# Reading a Metal-Binding Protein's Surface Through Its Antibody

What does an antibody meet on this target? It meets a small, mixed surface: a loop, a helix carrying positive charge, and a stretch rich in negative charge. The target is a heavy metal-binding protein from Pseudomonadota, and the sequence shown may be one domain of it. The binder is an antibody Fv, with a heavy chain (HC) and a light chain (LC). Every structure and every binding outcome here is computed from modelled complexes, not measured.

Target sequence: MTHAELSIQGMTCQHCVAAVEKALRKIPEVQSVIVQLDTQSATVEGTSLNPETLIQAIEEEGYTAQAR

Starting design: VH: EVQLVESGGGLVQPGGSLRLSCAASGFPFDISMMHWVRQAPGKGLEWVARIRVDTGKTRYADSVKGRFTISADTSKNTAYLQMNSLRAEDTAVYYCSRDDHDYDHAFVVWGQGTLVTVSS VL: DIQMTQSPSSLSASVGDRVTITCRASQDILDDLAWYQQKPGKAPKLLIYSASTLQSGVPSRFSGSRSGTDFTLTISSLQPEDFATYYCQQGFFGRYTFGQGTKVEIK

In silico complex, binder last:
């Protein structure tokens, strides 16, 4: 998987967006991340992405996420 | 400027309950990740629980799961630790602290702690 | 779980000595390691975050470094106020683990 879309619940401000973005960018397989507050979503590009790992990273920051 | 003040510690018998408070000021509490960290007398630091205040999402150390509940009240800028079924090994100074993703989840701000003693 | 193995557990040193303390993570934690100083009866104080970034107000004699999963705190010239206990802490993936601590005592 080289592309993933995630729905995220609980982001209320740009500090939340920054936290999620940083958490996802720490994953070695991730090459780019766009986190959008208005759509409550993240778009992730990379190599051999594991959706469960992406979701776990978001949940460790205190949010909820699902693959789309 | 930035302050965390713990309160509510004391002497309690095994099996008893106690609620700790952490009053916060000088930072945006409602978007913060708040923690409790404890230190038994003469021992090291042990993480206990955290809450992301804006979502209410919590996490607990295995040693306290099912017995302790962390919560927050944004109207009072206060985090709480409800401790039930207390045991002697829960005796410690309890610190509240704040982490931040900009610090890679380092504990940037600490209170001065409140002592909990669980003894017959 | 990520275990943090800190060494030594204690050391004795003189004012002016160079002191090094190490912390090893049981798995890769990137740069998500912090160092704290704690004096008796006081809360811990953040010294270094992100493995090597000095917290505001901390003297430049403190430094941190990373090699893989090995992390080092260095005090280049020990001062009287540096006699304390030091802890490492990892915050990788929201699991918060401390090292056992290193007590730095006067020789």
């Amino acid at each position: 998987m080289t592309h993933a879309e995630l729905s995220i619940q609980g982001m209320t401000c740009q500090h939340c967006v920054a936290a999620v973005e940083k958490a996802l960018r720490k994953i070695p397989e991730v090459q780019s991340v766009i986190v959008q507050l208005d759509t409550q979503s993240a778009t992730v590009e990379g190599t051999s992405l594991n959706p469960e790992t992406l979701i776990q990273a978001i949940e460790e920051e205190g949010y909820t996420a699902q693959a789309r | 400027e930035v302050q965390l003040v713990e309160s509510g510690g004391g002497l309690v018998q095994p099996g008893g309950s106690l609620r700790l408070s952490c009053a916060a000021s000088g930072f945006p509490f409602d978007i913060s990740m708040m923690h409790w960290v404890r230190q038994a007398p003469g021992k090291g630091l042990e993480w206990v629980a955290r809450i992301r205040v804006d979502t209410g999402k919590t996490r607990y150390a295995d040693s306290v799961k099912g017995r302790f509940t962390i919560s927050a009240d944004t109207s009072k800028n206060t985090a709480y630790l409800q401790m039930n079924s207390l045991r002697a090994e829960d005796t410690a100074v309890y610190y509240c602290s704040r982490d931040d993703h900009d610090y890679d989840h380092a504990f940037v701000v600490w209170g001065q702690g409140t002592l909990v003693t669980v003894s017959s | 779980d990520i275990q943090m193995t800190q060494s030594p557990s204690s050391l004795s040193a003189s004012v002016g000595d160079r002191v090094t303390i190490t912390c090893r993570a049981s798995q890769d934690i990137l740069d998500d390691l912090a160092w704290y100083q704690q004096k008796p009866g006081k809360a811990p104080k953040l010294l270094i975050y992100s493995a090597s970034t000095l917290q505001s107000g901390v003297p430049s004699r403190f430094s941190g470094s990373r090699s893989g999963t090995d992390f080092t705190l260095t005090i280049s010239s020990l001062q009287p106020e540096d006699f304390a206990t030091y802890y490492c802490q990892q915050g990788f993936f929201g699991r918060y683990t401390f090292g056992q601590g290193t007590k730095v005592e006067i020789k």

Residues are numbered straight along each chain as shown, not by an antibody numbering scheme.

Now the surface in detail. On the target, Gly10, Cys13 and His15 lie in or beside the metal-binding motif. Ala18, Ala19, Lys22 and Lys26 follow along a helix. Glu60, Glu61, Gly62, Tyr63 and Thr64 form the third region. In the starting model, HC Asp104 and LC Asp32 pair with the target's lysines, while HC Arg50, Arg52 and Arg59 reach the glutamates. HC His101 lies against the helix.

Each variant below is compared with the incumbent, the best design so far. Try to answer before reading on.

## 1. HC position 28, CDR-H1

Q: The edit is aspartate in place of HC Pro28. The proline has no steady contact with the target. Tell me what this edit does to affinity for the target.

A: Leaves it about unchanged, by prediction. Asp28 makes no steady contact either. The likely reason is simple: a new charge has little to act on when no target residue is close. The incumbent stays.

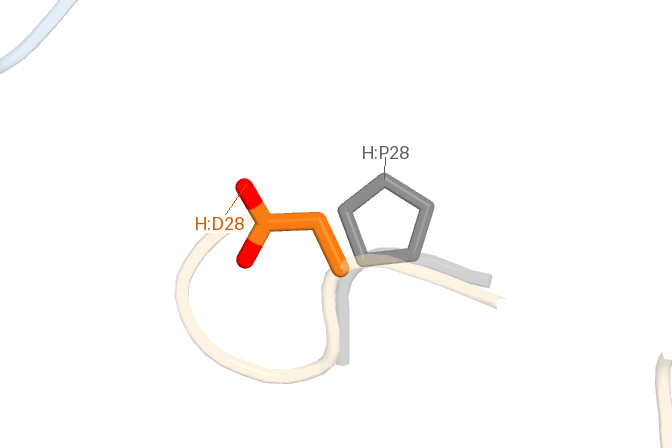
Aspartate (orange) in place of HC Pro28 (gray), with no target residue, which would be blue, close enough to be drawn. Throughout, dashed lines are the polar contacts of just the one model drawn; the text follows the consensus of the predictions, so the two can differ.

## 2. HC positions 57 and 59, CDR-H2

Q: Two edits come together: tyrosine in place of HC Lys57 and histidine in place of HC Arg59. Lys57 lies against target Gly62 and hydrogen-bonds to Thr64; Arg59 forms a salt bridge with Glu60. Say whether the pair hurts or helps the binder's binding to the target.

A: Hurts, and the predicted loss is large. The model finds no trustworthy placement for either new residue, so there are no new contacts to read. Histidine is a weaker carrier of positive charge than arginine, which may matter opposite a glutamate, but this variant alone cannot divide the blame. The incumbent stays.

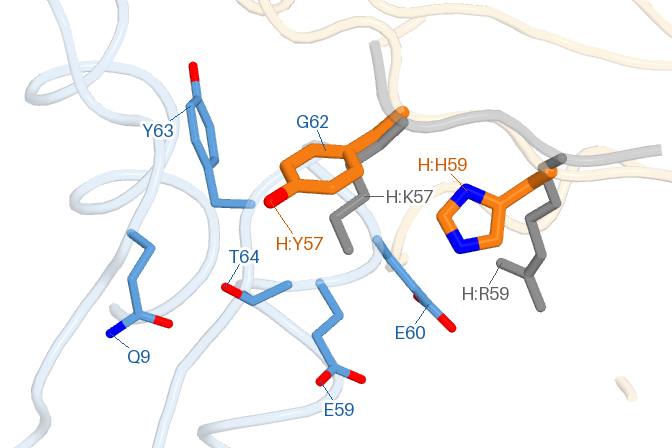
Tyrosine in place of HC Lys57 and histidine in place of HC Arg59, near target Glu60, Gly62 and Thr64.

## 3. HC positions 57 and 101, CDR-H2 and CDR-H3

Q: The edits are leucine in place of HC Lys57 and isoleucine in place of HC His101. Lys57 touches Gly62 and Thr64, as before. His101 lies against target His15, Ala18 and Ala19, and its backbone hydrogen-bonds to Lys22. Should I prioritize this pair when choosing which binders to make?

A: No particular reason; binding is predicted to be about unchanged. Leu57 now rests against Gly62 and Tyr63, and Ile101 against Ala19 and Lys22. Greasy contact probably makes up for the hydrogen bonds no longer seen, though the two edits could also be offsetting each other. The incumbent stays.

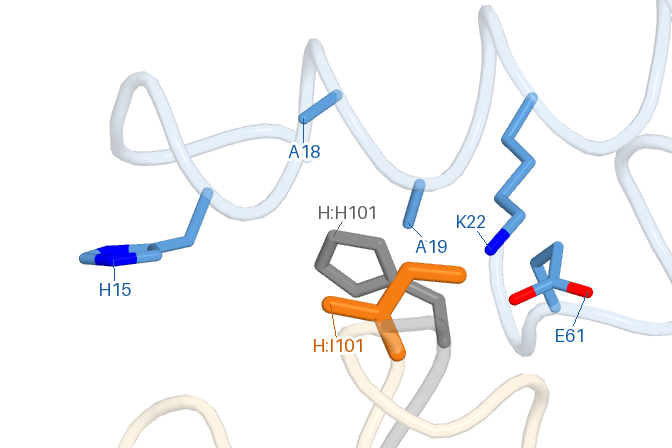
Isoleucine in place of HC His101, near target His15, Ala18, Ala19 and Lys22.

## 4. HC position 104, CDR-H3

Q: The edit is tryptophan in place of HC Asp104. The aspartate forms salt bridges with two target lysines, Lys22 and Lys26. Tell me what this edit does to affinity for the target.

A: Lowers it, by a large predicted margin. The modelled complex is too uncertain to show what Trp104 touches. A fair inference is that a bulky, uncharged ring cannot replace a negative charge between two lysines. The incumbent stays.

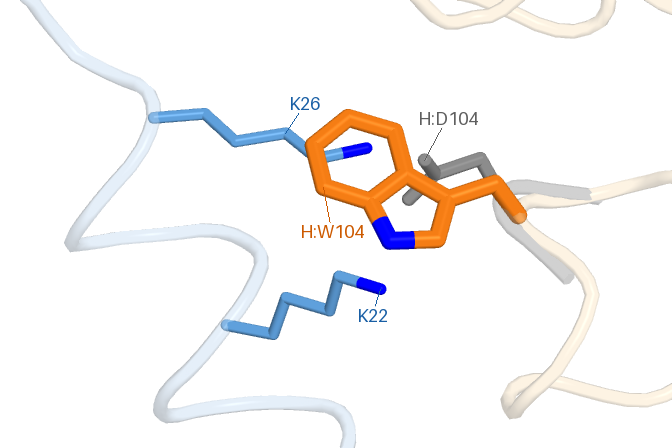
Tryptophan in place of HC Asp104, laid onto the earlier design's pose, near target Lys22 and Lys26.

## 5. HC position 101, CDR-H3

Q: The edit is proline in place of HC His101, the residue that lies against His15, Ala18 and Ala19 and bonds to Lys22 through its backbone. Say whether it hurts or helps the binder's binding to the target.

A: Hurts, by prediction. Pro101 gets no reliable position in the model. Isoleucine is tolerated here alongside Leu57, even without the backbone bond, so losing that bond is not a sufficient explanation. Proline's rigid ring may instead disturb the loop. The incumbent stays.

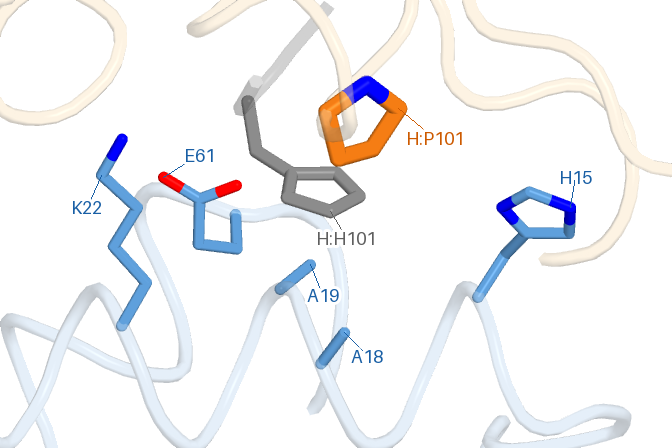
Proline in place of HC His101, near target His15, Ala18, Ala19 and Lys22.

## 6. HC positions 57 and 59 again, CDR-H2

Q: The edits are tyrosine in place of HC Lys57 and lysine in place of HC Arg59. The old residues are familiar: Lys57 meets Gly62 and Thr64, and Arg59 pairs with Glu60. Should I prioritize this pair when choosing which binders to make?

A: No particular reason; binding is predicted to be about unchanged. Tyr57 rests against Gly62, and Lys59 keeps the salt bridge with Glu60, although LC Phe93 loses its contact with that glutamate. Set this beside variant 2, which has the same Tyr57 but His59. The difference lies at position 59, where a dependable positive charge seems to suit Glu60. The incumbent stays.

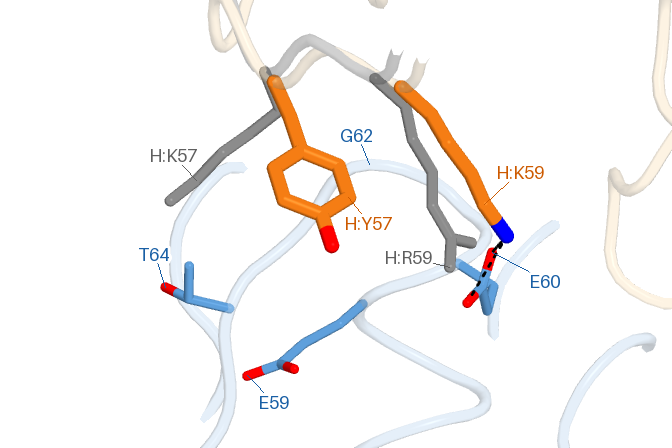
Tyrosine in place of HC Lys57 and lysine in place of HC Arg59, near target Glu60, Gly62 and Thr64.

## 7. HC position 52 and LC position 94, CDR-H2 and CDR-L3

Q: The edits are alanine in place of HC Arg52 and tyrosine in place of LC Gly94. Arg52 hydrogen-bonds to the backbone of target Glu61 and to Tyr63, and lies against Gly62 and Tyr63. Gly94 only grazes Glu60. Tell me what this pair does to affinity for the target.

A: Lowers it, with a large predicted drop. Neither new residue can be placed with confidence. Alanine is too short and too plain to replace arginine's bonds, which is a likely part of the story, but the added tyrosine could contribute too. The incumbent stays.

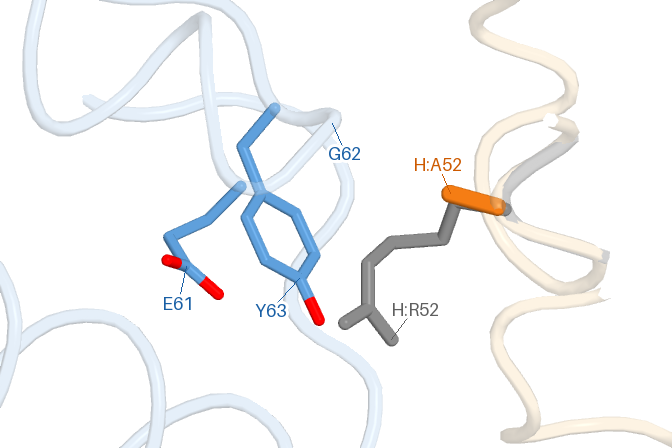
Alanine in place of HC Arg52, laid onto the earlier design's pose, near target Glu61, Gly62 and Tyr63.

## 8. HC position 102, CDR-H3

Q: The edit is glutamate in place of HC Asp102. The aspartate sits at the very edge of contact with target Lys22. Say whether this edit hurts or helps the binder's binding to the target.

A: Helps, by prediction. Glu102 itself still makes only marginal contact with Lys22. The visible change is next door, where HC Asp100 now hydrogen-bonds to target His15. Glutamate keeps the charge and adds length, so the benefit may be indirect, through the loop; the contacts do not settle it. This variant becomes the incumbent, and Glu102 is carried forward.

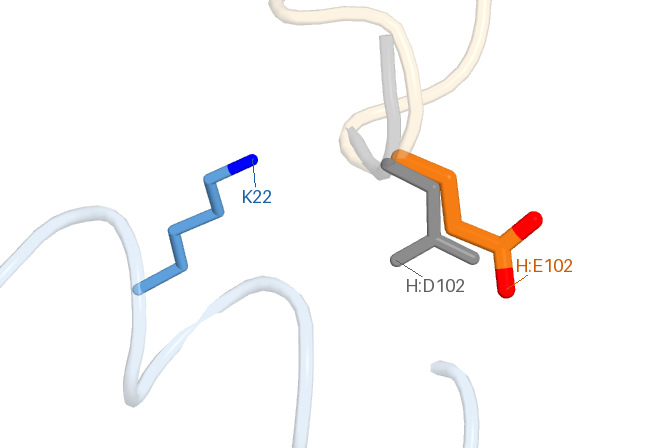
Glutamate in place of HC Asp102, near target Lys22.

## 9. HC position 31, CDR-H1

Q: The edit is aspartate in place of HC Ile31, which rests against target His15. Should I prioritize it when choosing which binders to make?

A: No particular reason; binding is predicted to be about unchanged. Asp31 has only slight contact with Cys13 and His15, while HC Asp54 gains a hydrogen bond to Thr12. A polar bond gained nearby may offset the greasy contact lost. The incumbent stays, with Ile31.

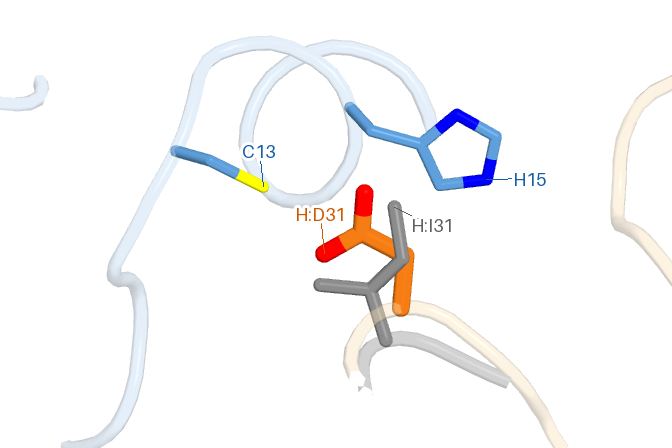
Aspartate in place of HC Ile31, near target Cys13 and His15.

## 10. LC position 93, CDR-L3

Q: The edit is leucine in place of LC Phe93, which lies against target Ala57 and Glu60. Tell me what this edit does to affinity for the target.

A: Leaves it about unchanged, by prediction. Leu93 covers the same two residues. One greasy side chain replaces another, so the aromatic ring does not seem essential here. The incumbent stays.

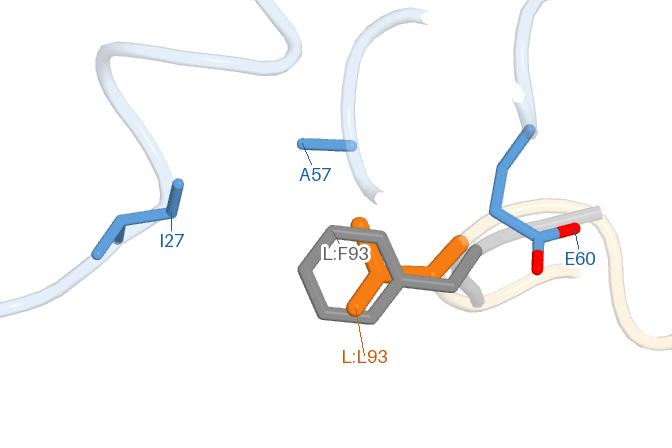
Leucine in place of LC Phe93, near target Ile27, Ala57 and Glu60.

## 11. HC position 31 and LC position 93, CDR-H1 and CDR-L3

Q: The edits are aspartate in place of HC Ile31 and arginine in place of LC Phe93. Ile31 rests against target His15; Phe93 lies against Ala57 and Glu60. Say whether the pair hurts or helps the binder's binding to the target.

A: Helps, by prediction. Arg93 forms a salt bridge with Glu60 and a hydrogen bond to Gln56. Asp31 lies against His15, and HC Asp54 bonds to Thr12. There is a price: HC Arg59 loses its salt bridge with Glu60, and HC Arg52 its bond to Tyr63. Since Asp31 alone changes little, the gain appears only once Arg93 joins it, plausibly through charge pairing. Arg93 without Asp31 is untested. Both edits enter the incumbent.

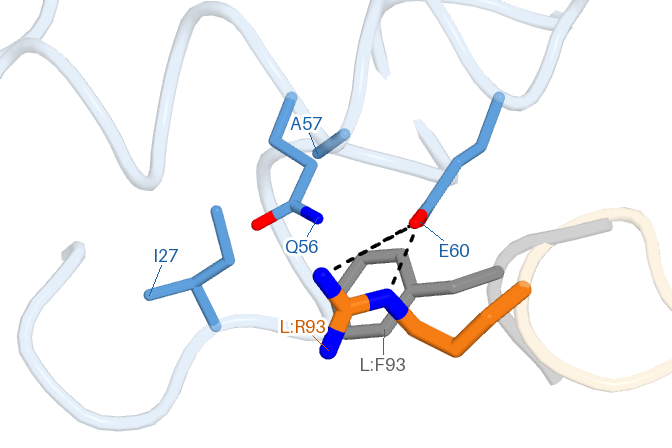
Arginine in place of LC Phe93, near target Gln56, Ala57 and Glu60.

## 12. LC position 96, CDR-L3

Q: The edit is phenylalanine in place of LC Tyr96, which has no steady contact with the target. Should I prioritize it when choosing which binders to make?

A: No particular reason; binding is predicted to be about unchanged. Phe96 makes no steady contact either. Removing a hydroxyl that meets nothing on the target probably costs little. The incumbent stays.

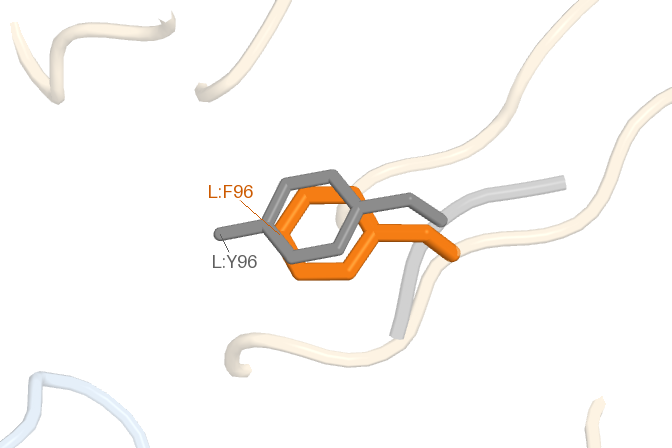
Phenylalanine in place of LC Tyr96, with no target residue close enough to be drawn.

## 13. HC position 54, CDR-H2

Q: The edit is tyrosine in place of HC Asp54, which hydrogen-bonds to target Thr12. Tell me what this edit does to affinity for the target.

A: Raises it, by prediction. Tyr54 lies against Gly10 and Thr12, and HC Asp31 now supplies a hydrogen bond to Thr12. The likely advantage is the larger contact area of an aromatic ring, with a polar link to Thr12 still in place. This variant becomes the incumbent, carrying Tyr54 forward.

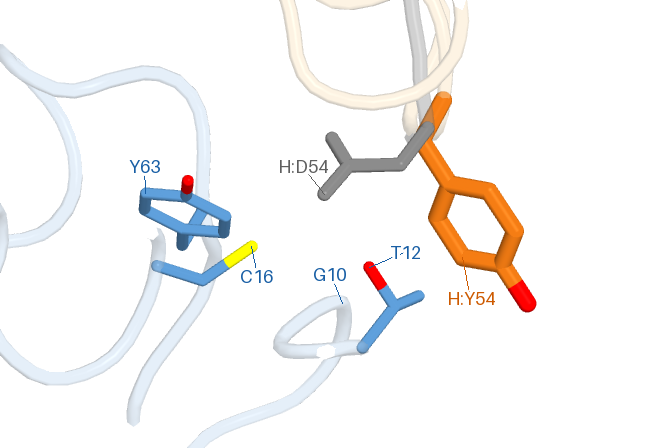
Tyrosine in place of HC Asp54, near target Gly10, Thr12 and Tyr63.

## 14. HC positions 33 and 101, CDR-H1 and CDR-H3

Q: The edits are histidine in place of HC Met33 and alanine in place of HC His101. Met33 rests against target Glu61. His101 lies against His15, Ala18 and Ala19, with its backbone bonded to Lys22. Say whether the pair hurts or helps the binder's binding to the target.

A: Hurts, and the predicted loss is large. His33 does bond to the backbone of Glu61, but Ala101 keeps only Ala19. HC Arg52 loses both its hydrogen bond and its salt bridge to Glu61, and HC Thr55 its contact with Tyr63. Alanine's small size may leave the helix poorly covered, yet the edits cannot be separated. The incumbent stays.

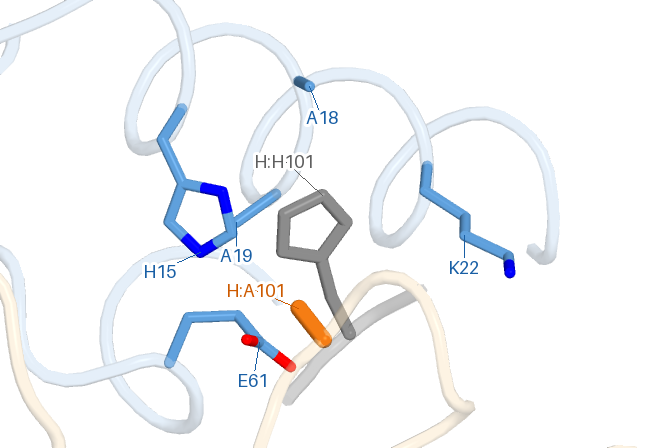
Alanine in place of HC His101, near target His15, Ala18, Ala19 and Lys22.

## 15. HC position 100, CDR-H3

Q: The edit is tyrosine in place of HC Asp100, which hydrogen-bonds to target His15. Should I prioritize it when choosing which binders to make?

A: No, deprioritize it; binding is predicted to fall. Tyr100 makes no steady contact. HC Glu102 picks up a hydrogen bond to His15, but that does not rescue the variant. Losing a negative charge near His15 may be part of the cost. The incumbent stays.

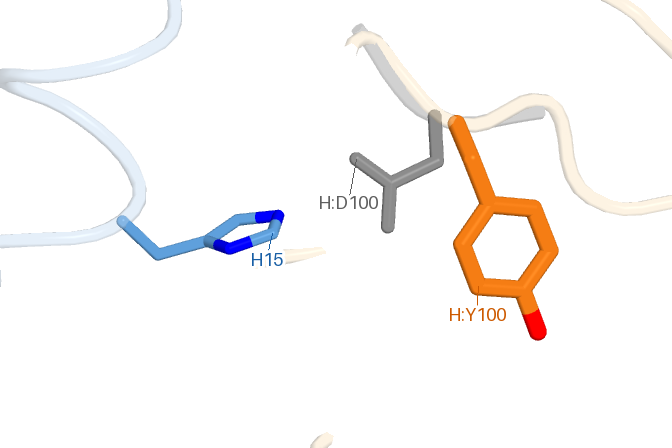
Tyrosine in place of HC Asp100, near target His15.

## The design that stands at the end

The overall best is the incumbent from variant 13. It differs from the start by four edits: Asp31, Tyr54 and Glu102 in HC, and Arg93 in LC. Its predicted binding is far better than the starting design's, and its modelled interface is confident.

Final design: VH: EVQLVESGGGLVQPGGSLRLSCAASGFPFDDSMMHWVRQAPGKGLEWVARIRVYTGKTRYADSVKGRFTISADTSKNTAYLQMNSLRAEDTAVYYCSRDDHEYDHAFVVWGQGTLVTVSS VL: DIQMTQSPSSLSASVGDRVTITCRASQDILDDLAWYQQKPGKAPKLLIYSASTLQSGVPSRFSGSRSGTDFTLTISSLQPEDFATYYCQQGFRGRYTFGQGTKVEIK

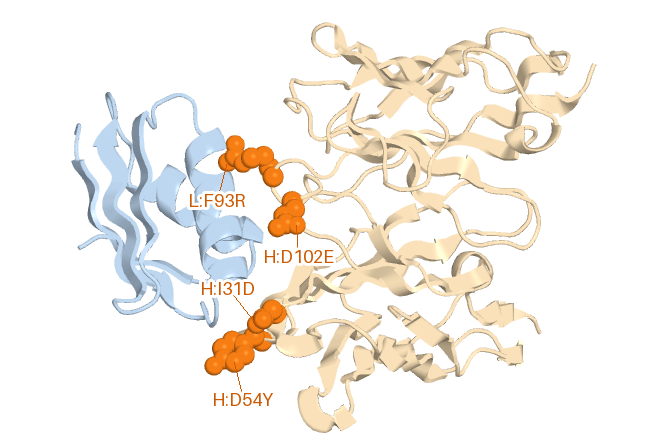
The whole final complex, with the target pale blue, the binder pale orange, and the side chains that differ from the start shown as orange spheres.

## What this target wants from a binder

What do the predictions favor? First, negative charge facing the target's Lys22 and Lys26. HC Asp104 pairs with both, and tryptophan there is costly. LC Asp32 also pairs with Lys26, though no variant tests it.

Second, positive charge facing Glu60 and Glu61. Arginine at LC 93 appears in a winning pair, while leucine there changes little. At HC 59, lysine is tolerated and histidine is the likely culprit in a poor pair; both were tried beside Tyr57. HC Arg52 looks worth keeping, but its one replacement came with a second edit.

Third, a good fit around the motif loop and helix. Tyrosine at HC 54 suits Gly10 and Thr12. Aspartate at HC 31 is neutral alone, but bonds to Thr12 in the final model. Keep aspartate at HC 100 near His15, and favor glutamate at HC 102, although its benefit is not fully explained. At HC 101, histidine is the safe choice: isoleucine passes in a pair, proline hurts, and alanine is suspect but was tested only alongside His33.

Where is there freedom? HC 57 accepts leucine or tyrosine in some pairs, and the single edits tried at HC 28 and LC 96, away from the target, change little. Above all, avoid trading a charge that has a partner for a side chain that cannot replace it.